Antibody Fv design against an Anaerococcus cytoplasmic protein

Target, a cytoplasmic protein from Anaerococcus (residues unprefixed): MDLIEIHRNSFANKKILKQAKKCGCFYCCRIFCTEEITMRIEDEPDSTALYPYCFVDSVIAESKSFILSKELLEKMHEIYF

Starting Fv (heavy chain H:, light chain L:, each numbered sequentially): VH: QVQLVQSGAEVKKPGSSVKVSCKASGGSLRNYPISWVRQAPGQGLEWMGWIFPNSGSTNYAQKFQGRVIITADESSNTAYMELNSLKSEDTAVYYCAKAYRERSPGSHISFFTGIDIWGQGTMVTVSS VL: DIVLTQTPLSLPVSLGDQASISCRSSQSLLDSGGKEFFHWYLQKPGQSPKLLIYKISDRLSGVPDRFSGSGSGTDFTLKISRVEAEDLGVYFCSQETEPFLLTFGAGTKLELK

All structures and binding changes came from computational assessment of predicted interfaces, not from measurement.

1. L:Ser32→Trp + L:Gly33→Trp, in CDR-L1, gave a predicted loss against the starting sequence. Both small residues had only grazed the target. L:Trp32 remained peripheral, while L:Trp33 packed against target Cys29, Glu74 and His77 and hydrogen-bonded to the Tyr27 backbone. However, L:Asp31 stopped packing against Tyr27, suggesting that the bulky rings disturbed the loop's existing fit.

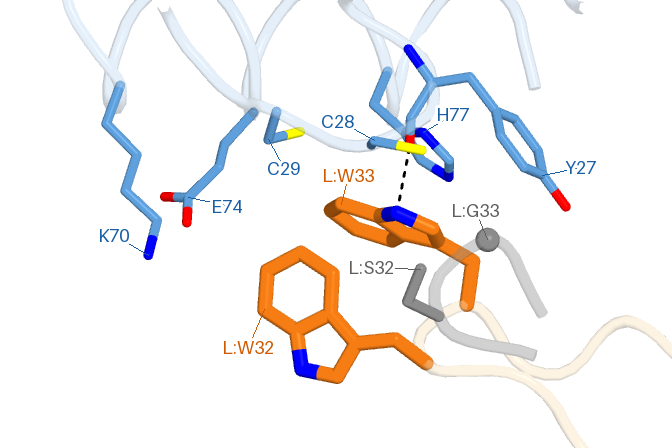
L:Ser32→Trp + L:Gly33→Trp near target Tyr27, Cys29 and His77, with the old binder overlaid on the new pose (old side chains gray, new orange, target blue). Here and below, any dashes link polar atoms that lie close in one sampled model; the text goes by what most predictions agree on, which may be fewer bonds.

2. H:Arg30→Pro + H:Phe52→Ile led to a predicted loss. In CDR-H1, proline gave up the arginine's contact with target Glu42, and neighboring H:Asn31 lost its hydrogen bond to that residue's backbone. In CDR-H2, phenylalanine had spanned Met39, Arg40 and Leu50, whereas the smaller isoleucine reached only Met39. Either mutation could have been responsible.

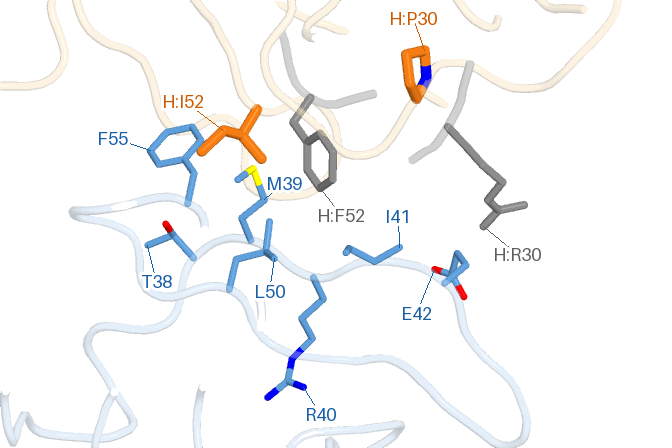
H:Arg30→Pro + H:Phe52→Ile beside target Met39, Arg40, Glu42 and Leu50.

3. H:Ile109→Gly + H:Phe111→Tyr + L:Phe100→Ile produced a large predicted loss. The two CDR-H3 residues had covered target Phe26, Tyr27, Val56 and Phe81, while L:Phe100 in CDR-L3 met Phe55. The candidate could not be placed reliably, so reduced hydrophobic packing is only a plausible explanation.

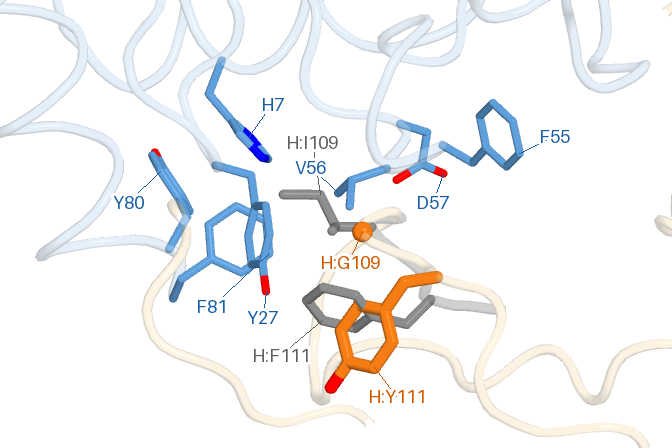
H:Ile109→Gly + H:Phe111→Tyr with target Tyr27, Val56 and Phe81.

4. With H:Phe52→Ile + H:Ser55→Val + H:Ser110→Asp, the predicted loss was large. H:Ser55 had been marginal, but H:Ser110 in CDR-H3 had hydrogen-bonded to target Asp57 through both backbone and side chain. No dependable pose emerged. Aspartate may have repelled Asp57, compounding the removal of the ring at H:52.

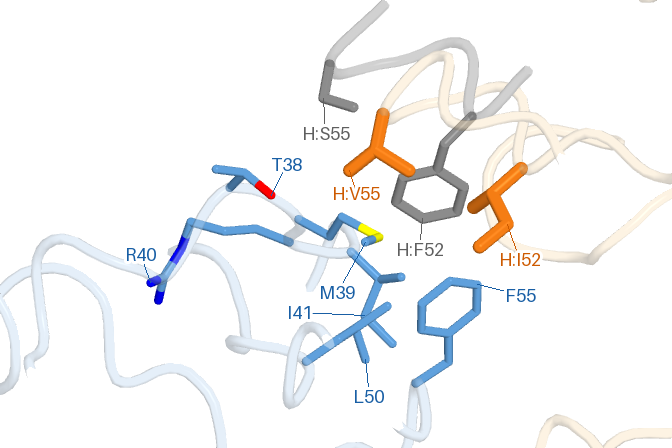
H:Phe52→Ile + H:Ser55→Val near target Thr38, Met39 and Leu50.

5. H:Phe52→Arg + H:Phe112→Leu + L:Gly33→Asn brought a large predicted loss. The phenylalanines had packed against the target's Met39 to Ile41 stretch and Leu50, and the glycine had lain at the rim. The new contacts were uncertain, but a charged side chain probably suited the methionine and leucine poorly.

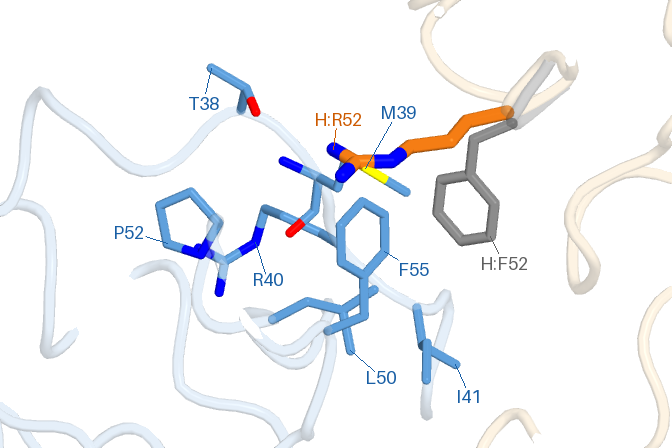
H:Phe52→Arg overlaid on the parent pose, with target Met39, Arg40 and Leu50.

6. For H:Phe52→Lys + H:Asn54→Asp + L:Gly33→Met, a large loss was predicted. H:Asn54 had hydrogen-bonded to the backbone of target Arg40, and aspartate lacks its amide donor. Lysine also put a charge where a ring had packed. Both may have mattered, although the binding geometry was too uncertain to tell.

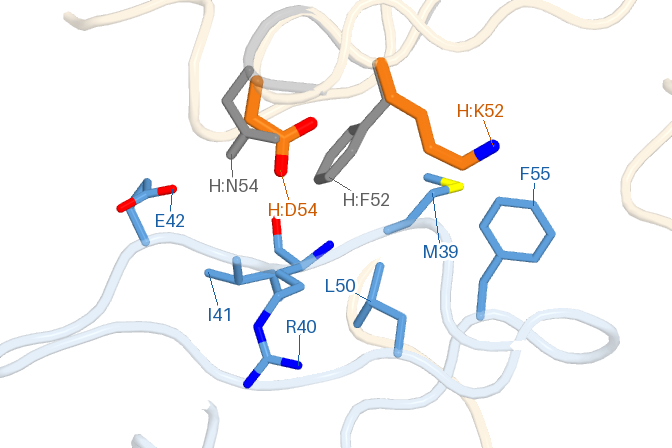
H:Phe52→Lys + H:Asn54→Asp overlaid on the parent pose, near target Met39 and Arg40.

7. L:Asp31→Ser + L:Phe37→Leu resulted in a predicted loss. The aspartate had both packed against and hydrogen-bonded to target Tyr27, which the phenylalanine brushed. Neither replacement held a stable contact, and H:Ser57 lost its packing against Met39. The shorter CDR-L1 side chains apparently could not reach the tyrosine.

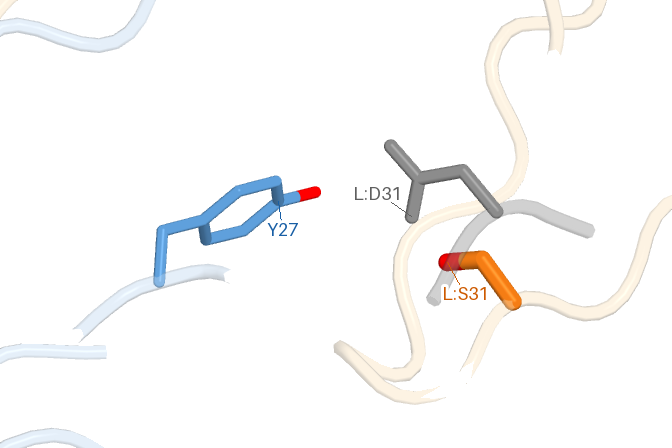
L:Asp31→Ser beside target Tyr27.

8. H:Asn31→Tyr + L:Lys35→Glu gave a predicted gain. In CDR-H1, tyrosine gave up a hydrogen bond to the target Glu42 backbone but extended the packing from Ile41 and Glu42 to Arg40. In CDR-L1, glutamate kept the packing against Tyr27 and added a hydrogen bond through its own backbone. H:Ser55 also settled against Thr38. The broader ring, the new bond or both may have helped, and this candidate became the parent sequence.

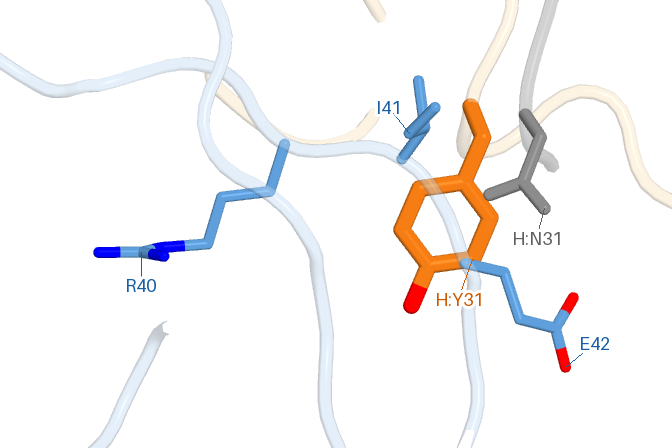
H:Asn31→Tyr alongside target Arg40, Ile41 and Glu42.

9. H:Ser104→Phe + H:Ser107→Thr, in CDR-H3, came out as a predicted loss. Phenylalanine reached target Tyr27 and Phe81 from a previously unengaged position, but threonine lost the serine's backbone hydrogen bond to His7. Despite other new contacts, the H:Arg103 salt bridge to Asp43, the H:Ser110 side-chain bond to Asp57 and the H:Phe111 packing against Tyr27 disappeared. The loop seemingly traded away more than it acquired.

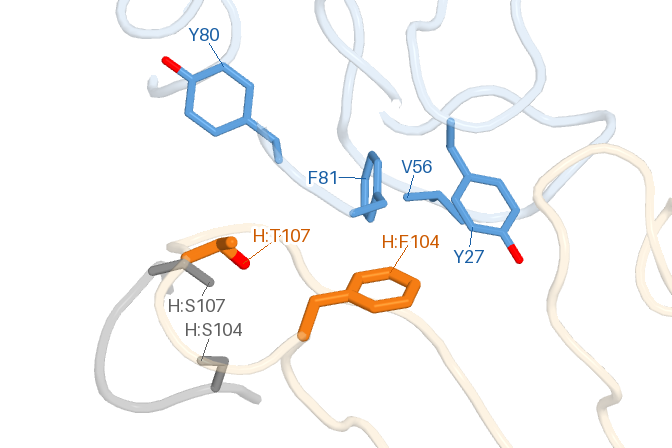
H:Ser104→Phe + H:Ser107→Thr near target Tyr27, Tyr80 and Phe81, with the old binder overlaid on the new pose.

10. H:Ser57→Thr + L:Leu30→Val + L:Phe38→Leu yielded a predicted gain. In the parent sequence, the CDR-H2 serine had only skimmed target Thr38. Threonine packed against Met39, plausibly helped by its extra methyl group. Neither light-chain position had a stable target contact before or after, though indirect effects on CDR-L1 were possible. All three mutations were carried into the new parent sequence.

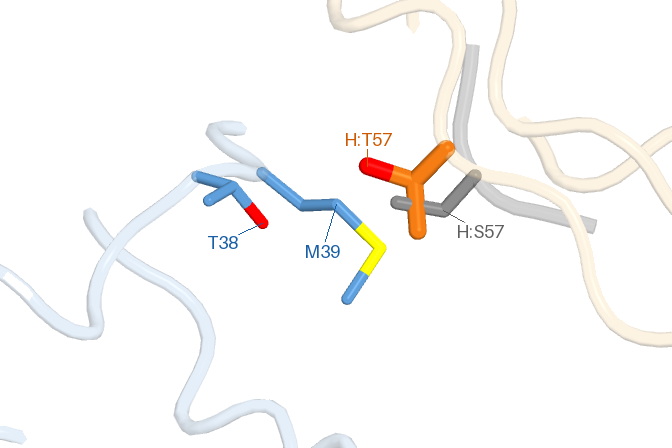
H:Ser57→Thr next to target Thr38 and Met39.

11. A loss was predicted for H:Phe112→Met + L:Pro99→Met. The CDR-H3 ring had bridged target Ile41, Leu50 and Phe55, and methionine retained only Phe55. In CDR-L3, L:Met99 turned a glancing contact into packing and a backbone hydrogen bond with Tyr53, but L:Glu98 lost Cys54. These additions, and new polar contacts elsewhere, apparently did not offset the missing packing.

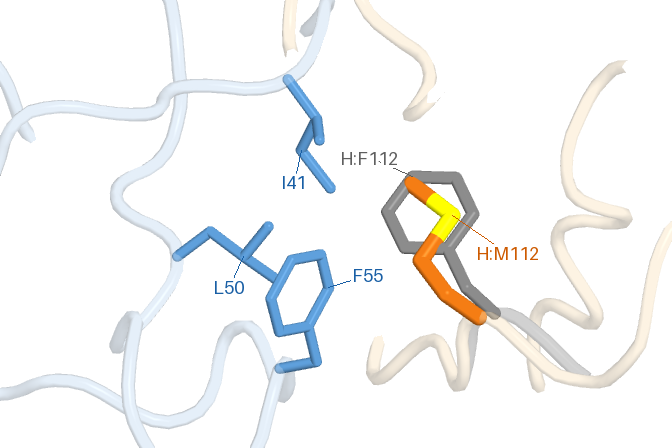
H:Phe112→Met with target Ile41, Leu50 and Phe55.

12. H:Tyr31→Phe + H:Arg101→Ser + L:Glu35→Pro showed a large predicted loss. The original residues had contacted target Arg40 to Glu42 and Tyr27, and no reliable pose was obtained for their replacements. Serine may have been too short to reach Ile41, while proline, lacking a backbone NH, may have disrupted the hydrogen bond to Tyr27.

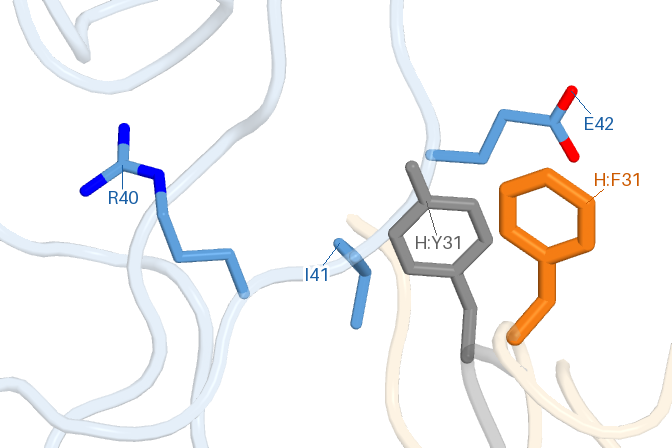
H:Tyr31→Phe overlaid on the parent pose, beside target Arg40, Ile41 and Glu42.

13. H:Tyr31→Arg + H:Ser107→Arg + L:Phe37→Tyr led to a large predicted loss. H:Tyr31 had lain against target Arg40, H:Ser107 had bonded to His7, and L:Phe37 had grazed Tyr27. Repulsion from Arg40 or crowding in CDR-H3 could explain the result, but the candidate's contacts remained unresolved.

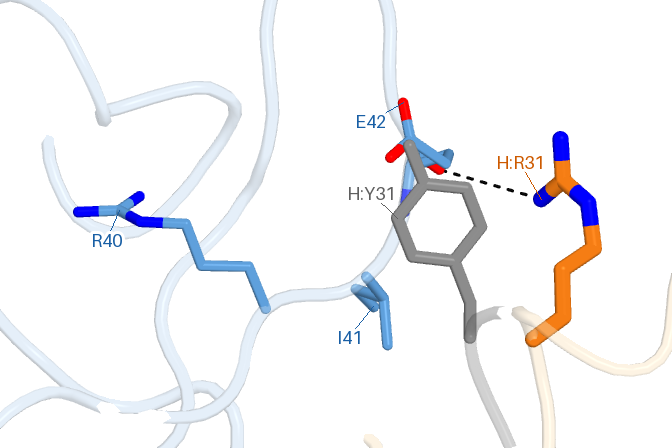
H:Tyr31→Arg near target Arg40, Ile41 and Glu42.

14. For H:Tyr31→Phe + H:Ser110→Phe + H:Phe111→Leu, the predicted loss was large. H:Phe110 gave up the hydrogen bonds to target Asp57 and took over the Tyr27, Val56 and Phe81 site from H:Phe111, while H:Leu111 moved to Leu50 and Phe55. The pose shifted: H:His108 made new contacts, but H:Phe31 and H:Phe52 lost Arg40, and H:Trp50 lost Met39. CDR-H3 had probably slipped out of its preferred register.

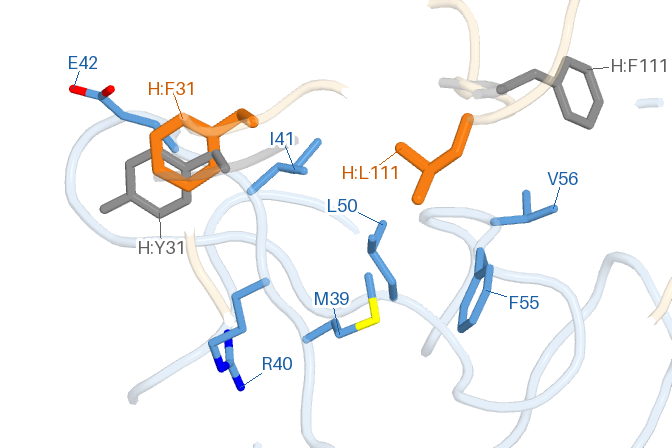
H:Tyr31→Phe + H:Phe111→Leu with target Ile41, Glu42, Leu50 and Phe55.

15. H:Trp50→Asn + L:Ser32→Thr produced a large predicted loss. The CDR-H2 tryptophan had covered target Met39 and Phe55, and asparagine held neither. H:Phe52 switched from Arg40 and Leu50 to Phe55, while L:Thr32 loosened the serine's contact with Cys28. Removing the broad indole surface was the likelier cause, though it was not tested alone.

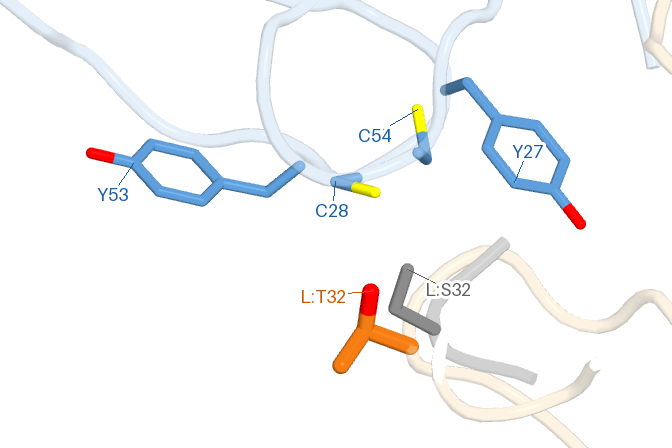
L:Ser32→Thr near target Tyr27 and Cys28.

16. H:Trp50→Val + H:Phe52→Trp + H:Ile109→Leu gave a large predicted loss. The parent's CDR-H2 rings had covered target Met39, Arg40, Leu50 and Phe55, and its isoleucine had met Phe26, Tyr80 and Phe81. The new arrangement could not be modelled with confidence. All three replacements were hydrophobic, which suggests that shape mattered too.

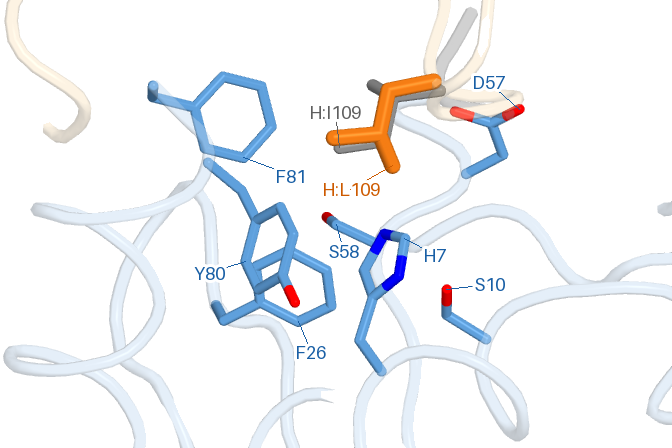
H:Ile109→Leu with target Phe26, Tyr80 and Phe81.

17. With H:Phe52→Trp + H:Ile109→Phe + L:Glu98→Thr, a large loss was predicted. Tryptophan exchanged target Arg40 for Phe55, phenylalanine kept only Phe81 of the isoleucine's partners, and threonine lost the glutamate's packing against Tyr53 and Cys54. H:Trp50 also left Met39, and L:Gly33 lost its backbone bond to His77. The larger rings seemingly fitted less well, and the shortened CDR-L3 side chain may have contributed.

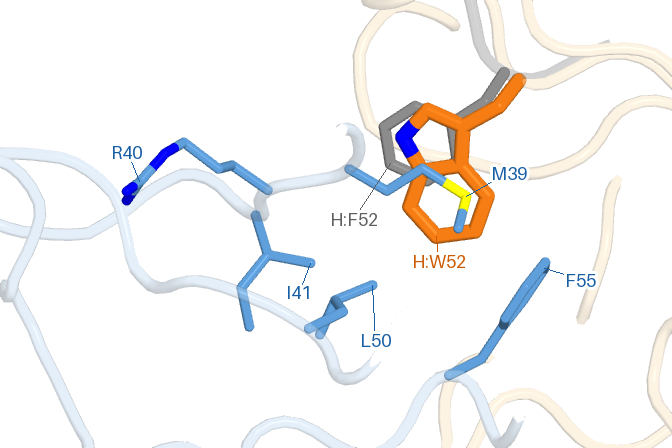
H:Phe52→Trp beside target Met39, Arg40, Leu50 and Phe55.

Candidate 10 was the best overall, with a large predicted gain over the start and a confidently modelled interface. It carried H:Asn31→Tyr + H:Ser57→Thr + L:Leu30→Val + L:Lys35→Glu + L:Phe38→Leu.

Final sequence: VH: QVQLVQSGAEVKKPGSSVKVSCKASGGSLRYYPISWVRQAPGQGLEWMGWIFPNSGTTNYAQKFQGRVIITADESSNTAYMELNSLKSEDTAVYYCAKAYRERSPGSHISFFTGIDIWGQGTMVTVSS VL: DIVLTQTPLSLPVSLGDQASISCRSSQSLVDSGGEEFLHWYLQKPGQSPKLLIYKISDRLSGVPDRFSGSGSGTDFTLKISRVEAEDLGVYFCSQETEPFLLTFGAGTKLELK

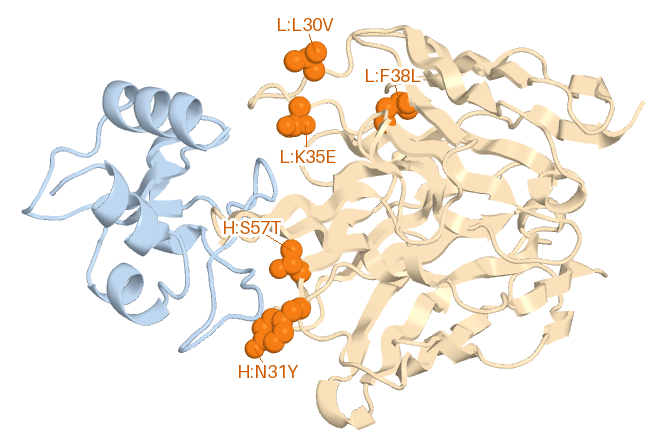
The final complex, with the target pale blue, the binder pale orange and side chains that differ from the start as orange spheres.

Because mutations always came in groups, the preferences at single positions are inferences. The predictions favored aromatic coverage of the target's Met39, Ile41, Leu50 and Phe55 by H:Trp50, H:Phe52 and H:Phe112, flanked by H:Tyr31, H:Thr57 and L:Phe100. On the patch around Phe26, Tyr27 and Phe81, they favored branched H:Ile109 and aromatic H:Phe111, with small, polar H:Ser110 between them bonding to Asp57. Target Tyr27 was best served by packing and hydrogen bonds from L:Asp31 and L:Glu35.

The predictions disfavored combinations that shrank the central rings, made H:52 charged or larger, or put an acidic or bulky residue at H:110. New aromatics at L:32, L:33 or H:104 also accompanied predicted losses, with fresh contacts coming at the expense of established ones.